The starting design was a 75-residue minibinder that laid three helices against the loops and strands of its target, a blue (type 1) copper domain-containing protein from Rhodococcus. All structures and binding outcomes described here were computed, and none was measured in an assay.

Target sequence: MTPRGGGPAAFTLTVLLPIVLATTGCTEDPSTLTVHESIADATVQVAGTAYSPASVTIDAGQSVAWHFADRGVGHNVVGLGAASTLLHSPMLGYGDYVQTFDEPGTYLYYCTLHPQMKGAVVVR

Starting binder sequence: MSKEEDEDLYAAFDPAEAKKNFDRDVKEMREFFRKNGEEEGVDPEVSEEIVKEFRKNFQKDLDYSEKVQEERRQQ

Structure prediction before any mutation:
């Protein structure tokens, strides 16, 4: 089943025990389990001083997770132009940054420390 | 994350290499963003404002990284 463009419900619920009140469908709320590979509708790997894939396409209301795994080297996800209000992750060496995209458009972003690192989220 | 751990992330960056390649990286950024915008019917010409924003953000983090690395070299 393809996940819908759920808001940051998983984000909000990681602070509290397993009360997932967003429409979880037929799924019983597991305790605090988060399915890491399923925390977003698309995943971008941040490693090798690169975003992989560099361009990802999603539907409005869906989310993207950036997984920081470049051996502790700091990177971020910072949007350009109109994307700058939505995409402004902290500098991270590990973990995930997750963002939901409610508005169609092309969201261009980069790493502020590594100008060669550039990416795009295309939202239909 | 503590301030020291945050500073570690900036200390691993090579600011001298980044500065050396900046103009080329901006040119490649413009081409990448143009290519990715064509499919969606938007001409994502990297306007002067976007390039200015990019330079501002780069310079801010570059300055901080250089500061952190300089302080660590003196230890």
């Amino acid at each position: 089943m393809t996940p819908r463009g759920g808001g940051p419900a998983a984000f909000t619920l990681t602070v509290l025990l397993p009360i997932v009140l967003a429409t979880t469908g037929c799924t019983e709320d597991p305790s605090t389990l988060t399915v890491h590979e399923s925390i977003a509708d698309a995943t971008v790997q941040v490693a090798g001083t690169a975003y992989s894939p560099a361009s990802v396409t999603i539907d409005a209301g869906q989310s993207v997770a950036w997984h920081f795994a470049d051996r502790g080297v700091g990177h971020n996800v910072v949007g350009l132009g109109a994307a700058s209000t939505l995409l402004h992750s902290p500098m991270l060496g590990y973990g995930d940054y997750v963002q939901t995209f409610d508005e169609p458009g092309t969201y261009l972003y980069y790493c502020t420390l590594h100008p060669q690192m550039k990416g795009a989220v295309v939202v239909r | 994350m503590s301030k020291e751990e945050d500073e570690d992330l900036y200390a691993a960056f090579d600011p001298a290499e980044a500065k050396k390649n900046f103009d080329r990286d901006v040119k490649e950024m413009r081409e990448f963003f143009r290519k990715n915008g064509e499919e969606e019917g938007v001409d994502p010409e990297v306007s002067e404002e976007i390039v200015k924003e990019f330079r501002k953000n780069f310079q801010k983090d570059l300055d901080y990284s250089e500061k952190v690395q300089e302080e660590r070299r003196q230890q």

The binder's first helix rested near target Met91 and Leu92. Its second ran from target Pro115 along the strand bearing Lys118, and its third covered target Leu80 and hydrogen-bonded to target Tyr110 and Thr112. All substitutions were made in the binder, each round starting from the best design so far.

In round 1, Phe13Val gave a large predicted gain and was carried forward. In the loop after the first helix, phenylalanine had pressed against target Leu113 and His114, which valine only grazed. Binder Ala12 now reached target Val73, and binder Glu28 formed a salt bridge with target Lys118, so the smaller side chain may have let the binder settle better.

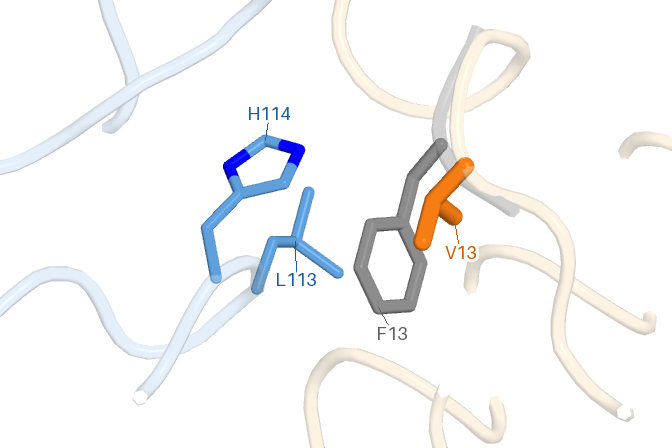
Phe13Val beside target Leu113 and His114, with the old side chain gray, the new one orange and target residues blue. Dashes in these pictures mark polar contacts in a single prediction; some don't hold up in repeat predictions, and the text doesn't count them.

In round 2, Met1Gln made the modelled interaction much weaker. The N-terminal methionine had no lasting partner, whereas glutamine hydrogen-bonded to the backbone of target Met91 and Gly93. Binder Leu9, however, lost its backbone hydrogen bond with target Gly74, a possible cost of the new attachment.

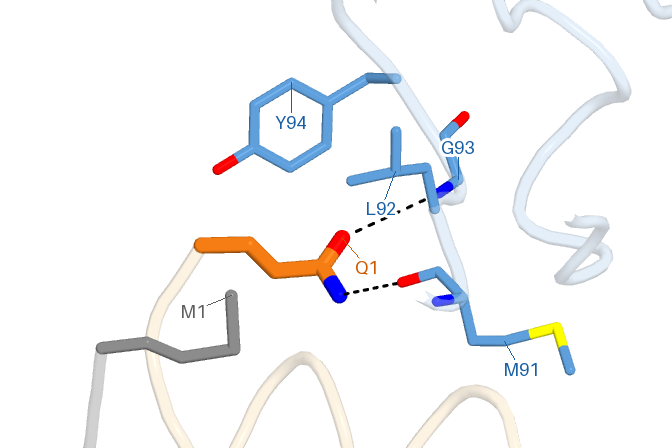
Met1Gln near target Met91 to Tyr94, with the old binder laid onto the new pose.

Round 3 combined Asn57Tyr+Phe58Trp+Leu62Val in the third helix, at a large predicted loss. The variant could not be placed reliably on the target. Removing the asparagine that bonded to target Tyr110, or adding bulk beside target Pro115, might have contributed, but the effects were not separable.

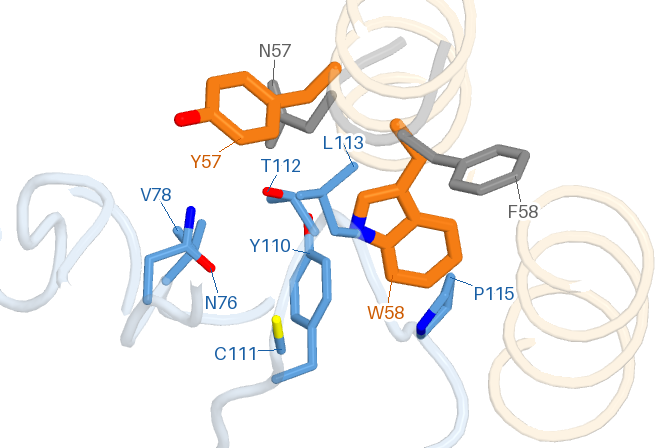
Asn57Tyr and Phe58Trp near target Tyr110, Thr112 and Pro115, with the variant laid onto the earlier pose.

Asn36Phe, in round 4, was predicted to be tolerated but brought no advantage and was not kept. This second-helix position extended its reach from target Leu108 to Thr106, Ala120 and Val122. An aromatic ring suits that largely nonpolar surface, yet wider coverage alone was not enough.

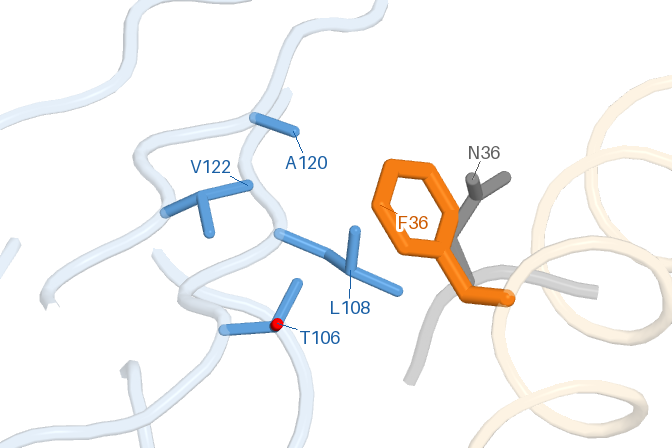
Asn36Phe with target Thr106, Leu108, Ala120 and Val122.

In round 5, Phe32Met+Asn36Gln+Glu38Trp was predicted to destabilize the complex greatly, and no dependable pose emerged. In the second helix, Phe32 had lain against target Leu108, Lys118 and Gly119, and Asn36 against target Leu108, while Glu38 had no regular contact. Disturbed packing on the strands was plausible, though no one substitution could be blamed.

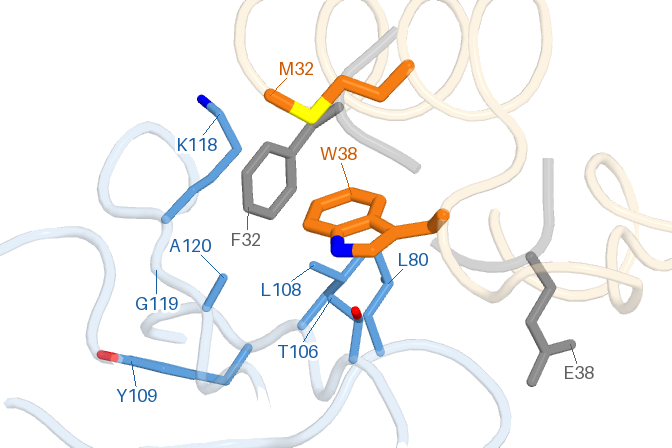
Phe32Met and Glu38Trp with target Leu108, Lys118 and Gly119, the variant laid onto the earlier pose.

Round 6 tested Phe54Ile, which produced a large predicted loss. The third-helix ring had spanned target Tyr110 and Pro115; isoleucine kept the former but traded the latter for target Leu80. The binder shifted, losing its backbone bond to target Gly74 and its salt bridge to target Lys118, which may explain the cost.

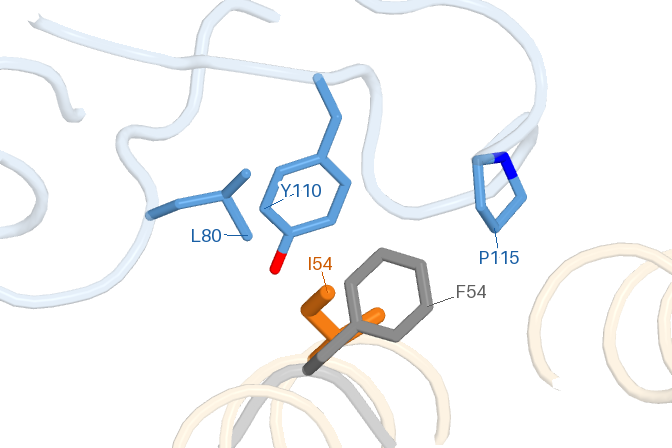
Phe54Ile among target Leu80, Tyr110 and Pro115.

With Met29Phe in round 7, the modelled interaction became far weaker. Methionine had reached from the second helix to target Leu80, whereas phenylalanine met target Tyr110 in a different binding pose. A flexible chain may fit here where a rigid ring does not.

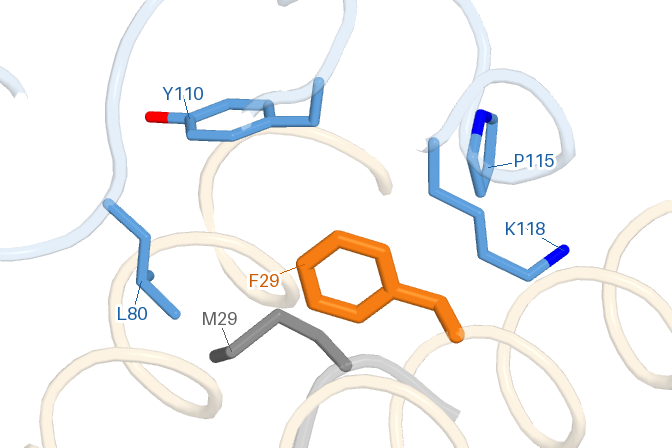
Met29Phe with target Leu80, Tyr110, Pro115 and Lys118.

In round 8, Tyr10Asp+Asn57Val+Phe58Ile was predicted to be severely damaging. Binder position 10, in the first helix, let go of target Met91 and Leu113, and position 58 left target Pro115. Valine's side chain could not hydrogen-bond to target Tyr110 and lay by target Leu80 and Gly81 in a new pose. Any of these changes could have mattered.

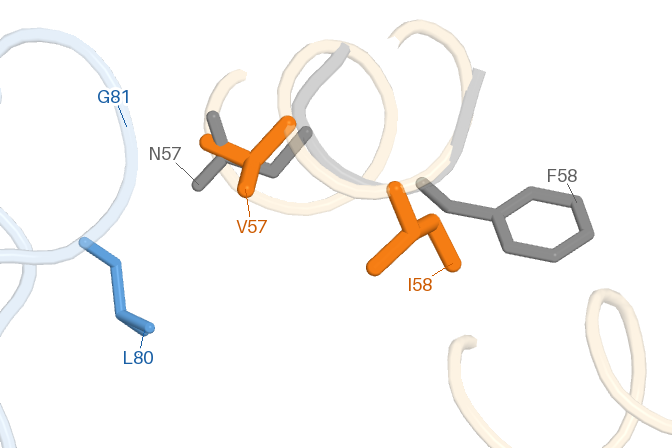
Asn57Val and Phe58Ile with target Leu80 and Gly81, the old binder laid onto the new pose.

Round 9 introduced Phe22Gln in the second helix and gave a predicted loss. Phenylalanine had rested on target Pro115, while glutamine found no stable partner. Aromatic rings pack well against proline, and new contacts from the third helix apparently did not compensate.

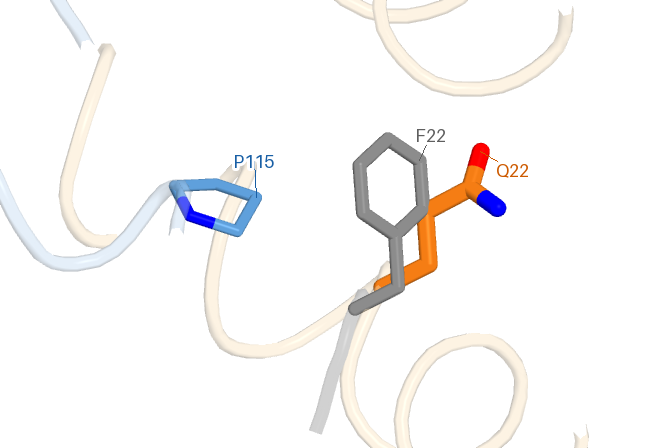
Phe22Gln beside target Pro115.

Met29Tyr, in round 10, was predicted to destabilize the complex greatly. With the methionine that touched target Leu80 replaced, the binder's placement became uncertain. Together with Met29Phe, this suggested that the site accommodates aromatic rings poorly.

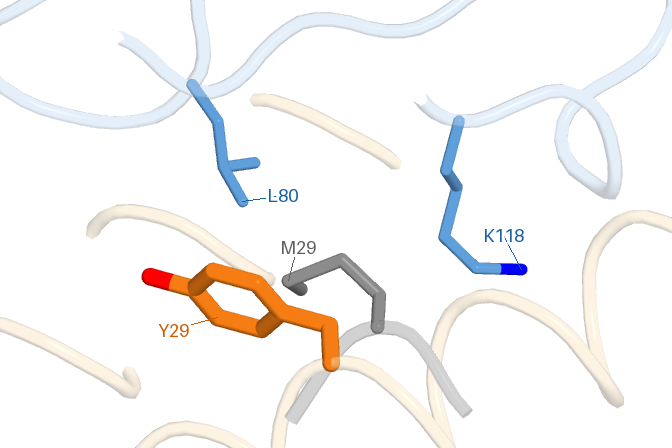
Met29Tyr near target Leu80 and Lys118, with the variant laid onto the earlier pose.

In round 11, Asp25Ile weakened the modelled interaction. This second-helix position kept its contact with target Pro115 but lost target Gln116. Binder Phe22 also left the proline, and the salt bridge from binder Glu28 broke. A branched, nonpolar side chain may have displaced these neighbors.

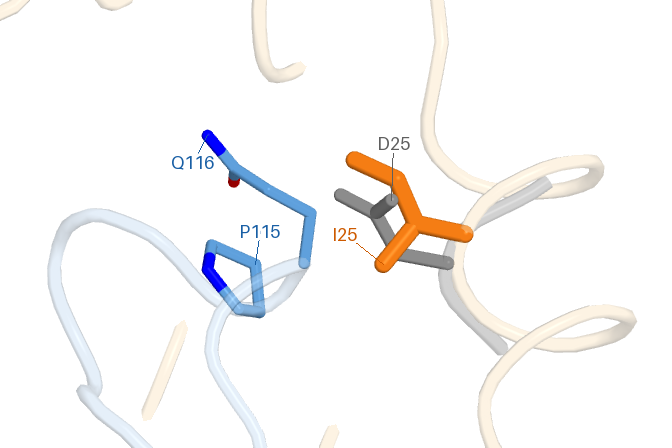
Asp25Ile with target Pro115 and Gln116.

Phe32Asp brought a large predicted loss in round 12. Aspartate kept none of the ring's contacts with target Leu108, Lys118 and Gly119, and the binder moved, separating its Glu28 from that lysine. A short, charged side chain was probably ill suited to covering this surface, despite the positive charge nearby.

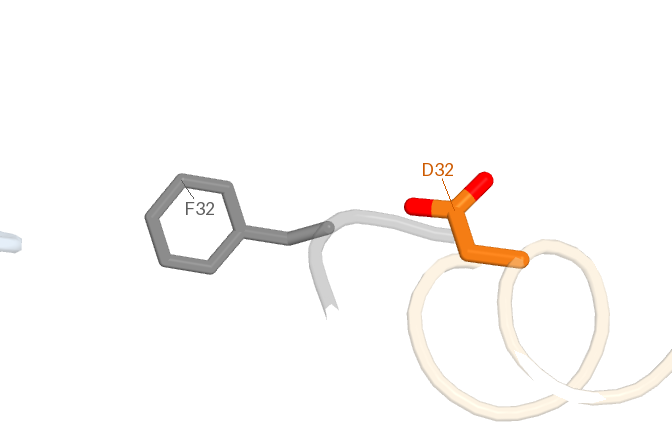
Phe32Asp, with the old binder laid onto the new pose and no target residue close enough to draw.

Round 13 combined Met1Gln+Asn36Phe+Phe54Ile, which strengthened the modelled interaction and became the best design so far. Binder Gln1 bonded to the backbone of target Met91, Phe36 covered target Thr106, Leu108, Ala120 and Val122, and Ile54 met target Leu80 and Tyr110. Singly, two of these substitutions had given large predicted losses and the other no change. Binder Met29 now reached target Pro115, perhaps replacing the contact given up at position 54, but the contacts did not fully explain the reversal.

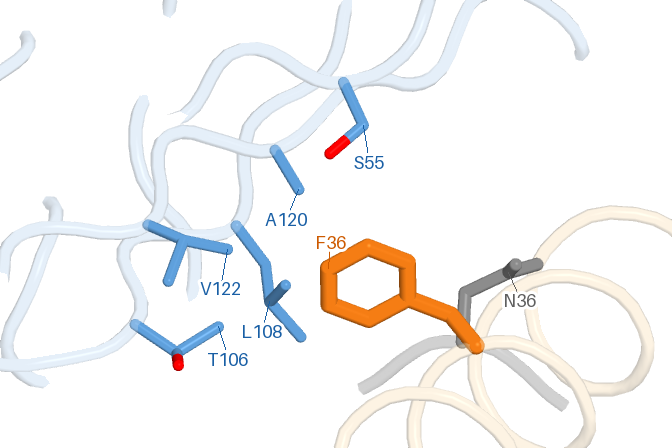
Asn36Phe near target Leu108, Ala120 and Val122, with the old binder laid onto the new pose.

In round 14, Met29Asp was predicted to be highly damaging. Aspartate gained a salt bridge with target Lys118 but abandoned target Tyr110 and Pro115, and binder Asp25, Phe32 and Phe33 also lost contacts. The charge pair seemed a poor exchange for nonpolar packing along the second helix.

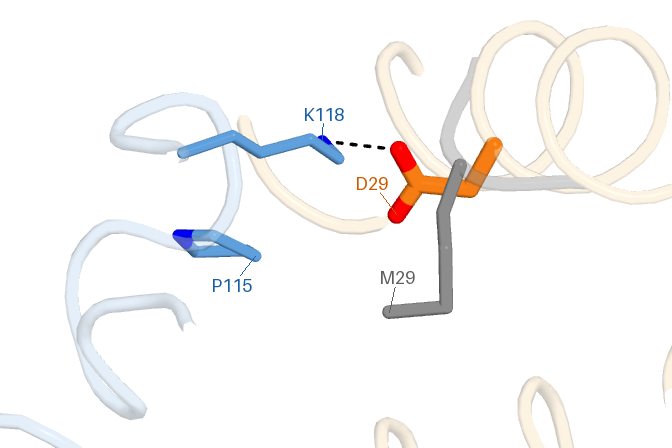
Met29Asp with target Pro115 and Lys118, the old binder laid onto the new pose.

Pro44Ala, in round 15, was predicted to be advantageous and was retained. Both residues touched target Leu108 from the loop between the second and third helices. Binder Val13 gained contact with target Leu113 and binder Ile50 with target Gly81, while binder Phe36 left target Thr106 and Leu108. Lifting proline's backbone constraint may have let the helices adjust.

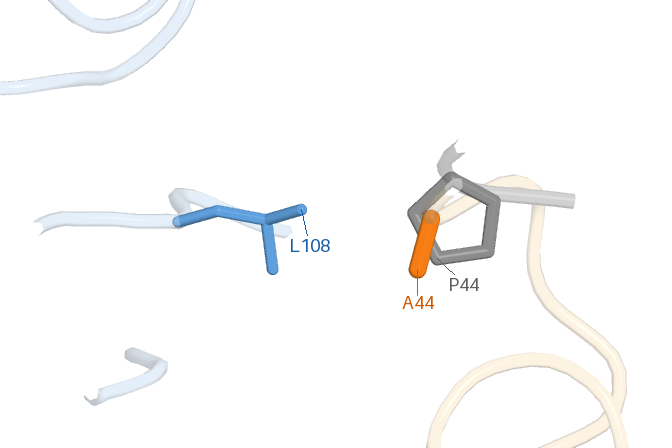
Pro44Ala beside target Leu108.

In round 16, Asp61Trp made the modelled interaction much weaker. Tryptophan preserved this third-helix position's contact with target Leu113 but not its hydrogen bond to target Thr112. Its bulk probably drove the accompanying shift, in which the binder's N-terminal region lost hydrogen bonds to target Met91 and Tyr94.

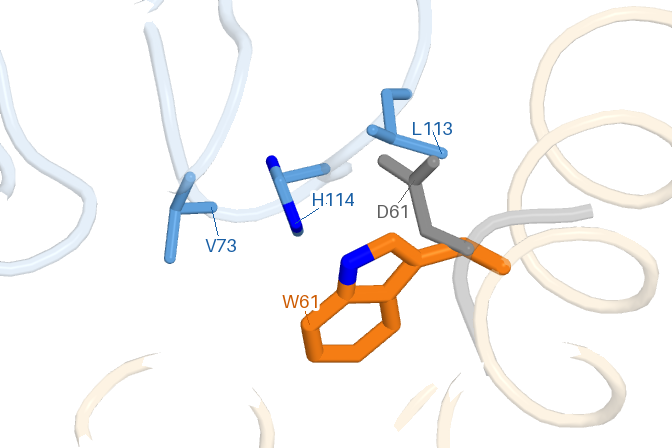
Asp61Trp near target Val73, Leu113 and His114, with the old binder laid onto the new pose.

In round 17, Phe32Gln left predicted binding about the same and was not adopted. A hydrogen bond to target Lys118 replaced the ring's packing against that residue. Unlike the aspartate tried in an earlier background, the longer, neutral glutamine stayed engaged, which may explain why it was tolerated.

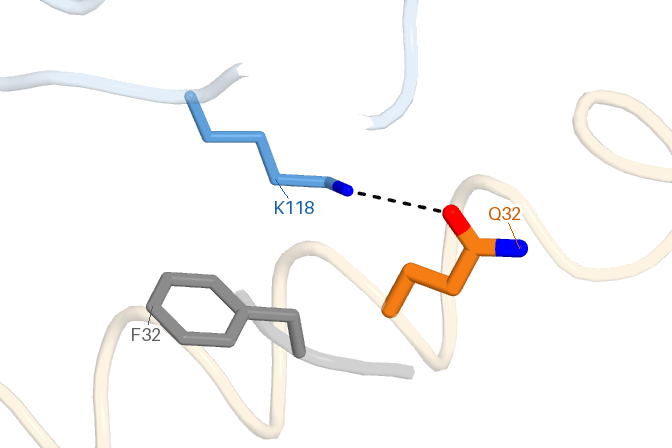
Phe32Gln beside target Lys118, with the old binder laid onto the new pose.

The best design overall came from round 15. It carried Met1Gln+Phe13Val+Asn36Phe+Pro44Ala+Phe54Ile and showed a large predicted gain over the start, with a confidently modelled interface.

Final binder sequence: QSKEEDEDLYAAVDPAEAKKNFDRDVKEMREFFRKFGEEEGVDAEVSEEIVKEIRKNFQKDLDYSEKVQEERRQQ

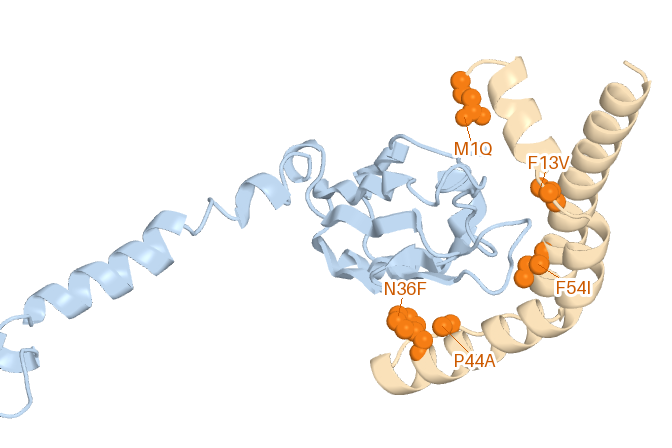
The final complex, with the target pale blue, the binder pale orange and side chains that differ from the start as orange spheres.

For this target, the predictions favored nonpolar cover over target Leu80, Leu108, Tyr110 and Pro115, supplied largely by binder positions 22, 29, 33, 50 and 54. An aromatic ring was preferred at 22 and flexible methionine at 29, while 32 accepted either phenylalanine or glutamine against target Lys118. Polar binder residues bordered this patch: Asp25 by target Gln116, Glu28 paired with target Lys118, and Asn57 and Asp61 bonded to target Tyr110 and Thr112. Binder Leu9 and Tyr10 covered the loop around target Met91.

In the binder's loops, the predictions favored valine over phenylalanine at 13 and alanine over proline at 44, whereas Gln1, Phe36 and Ile54 helped as a set but not singly. They argued against rings or aspartate at 29, aspartate at 32, glutamine at 22, and bulky nonpolar replacements for the aspartates at 25 and 61.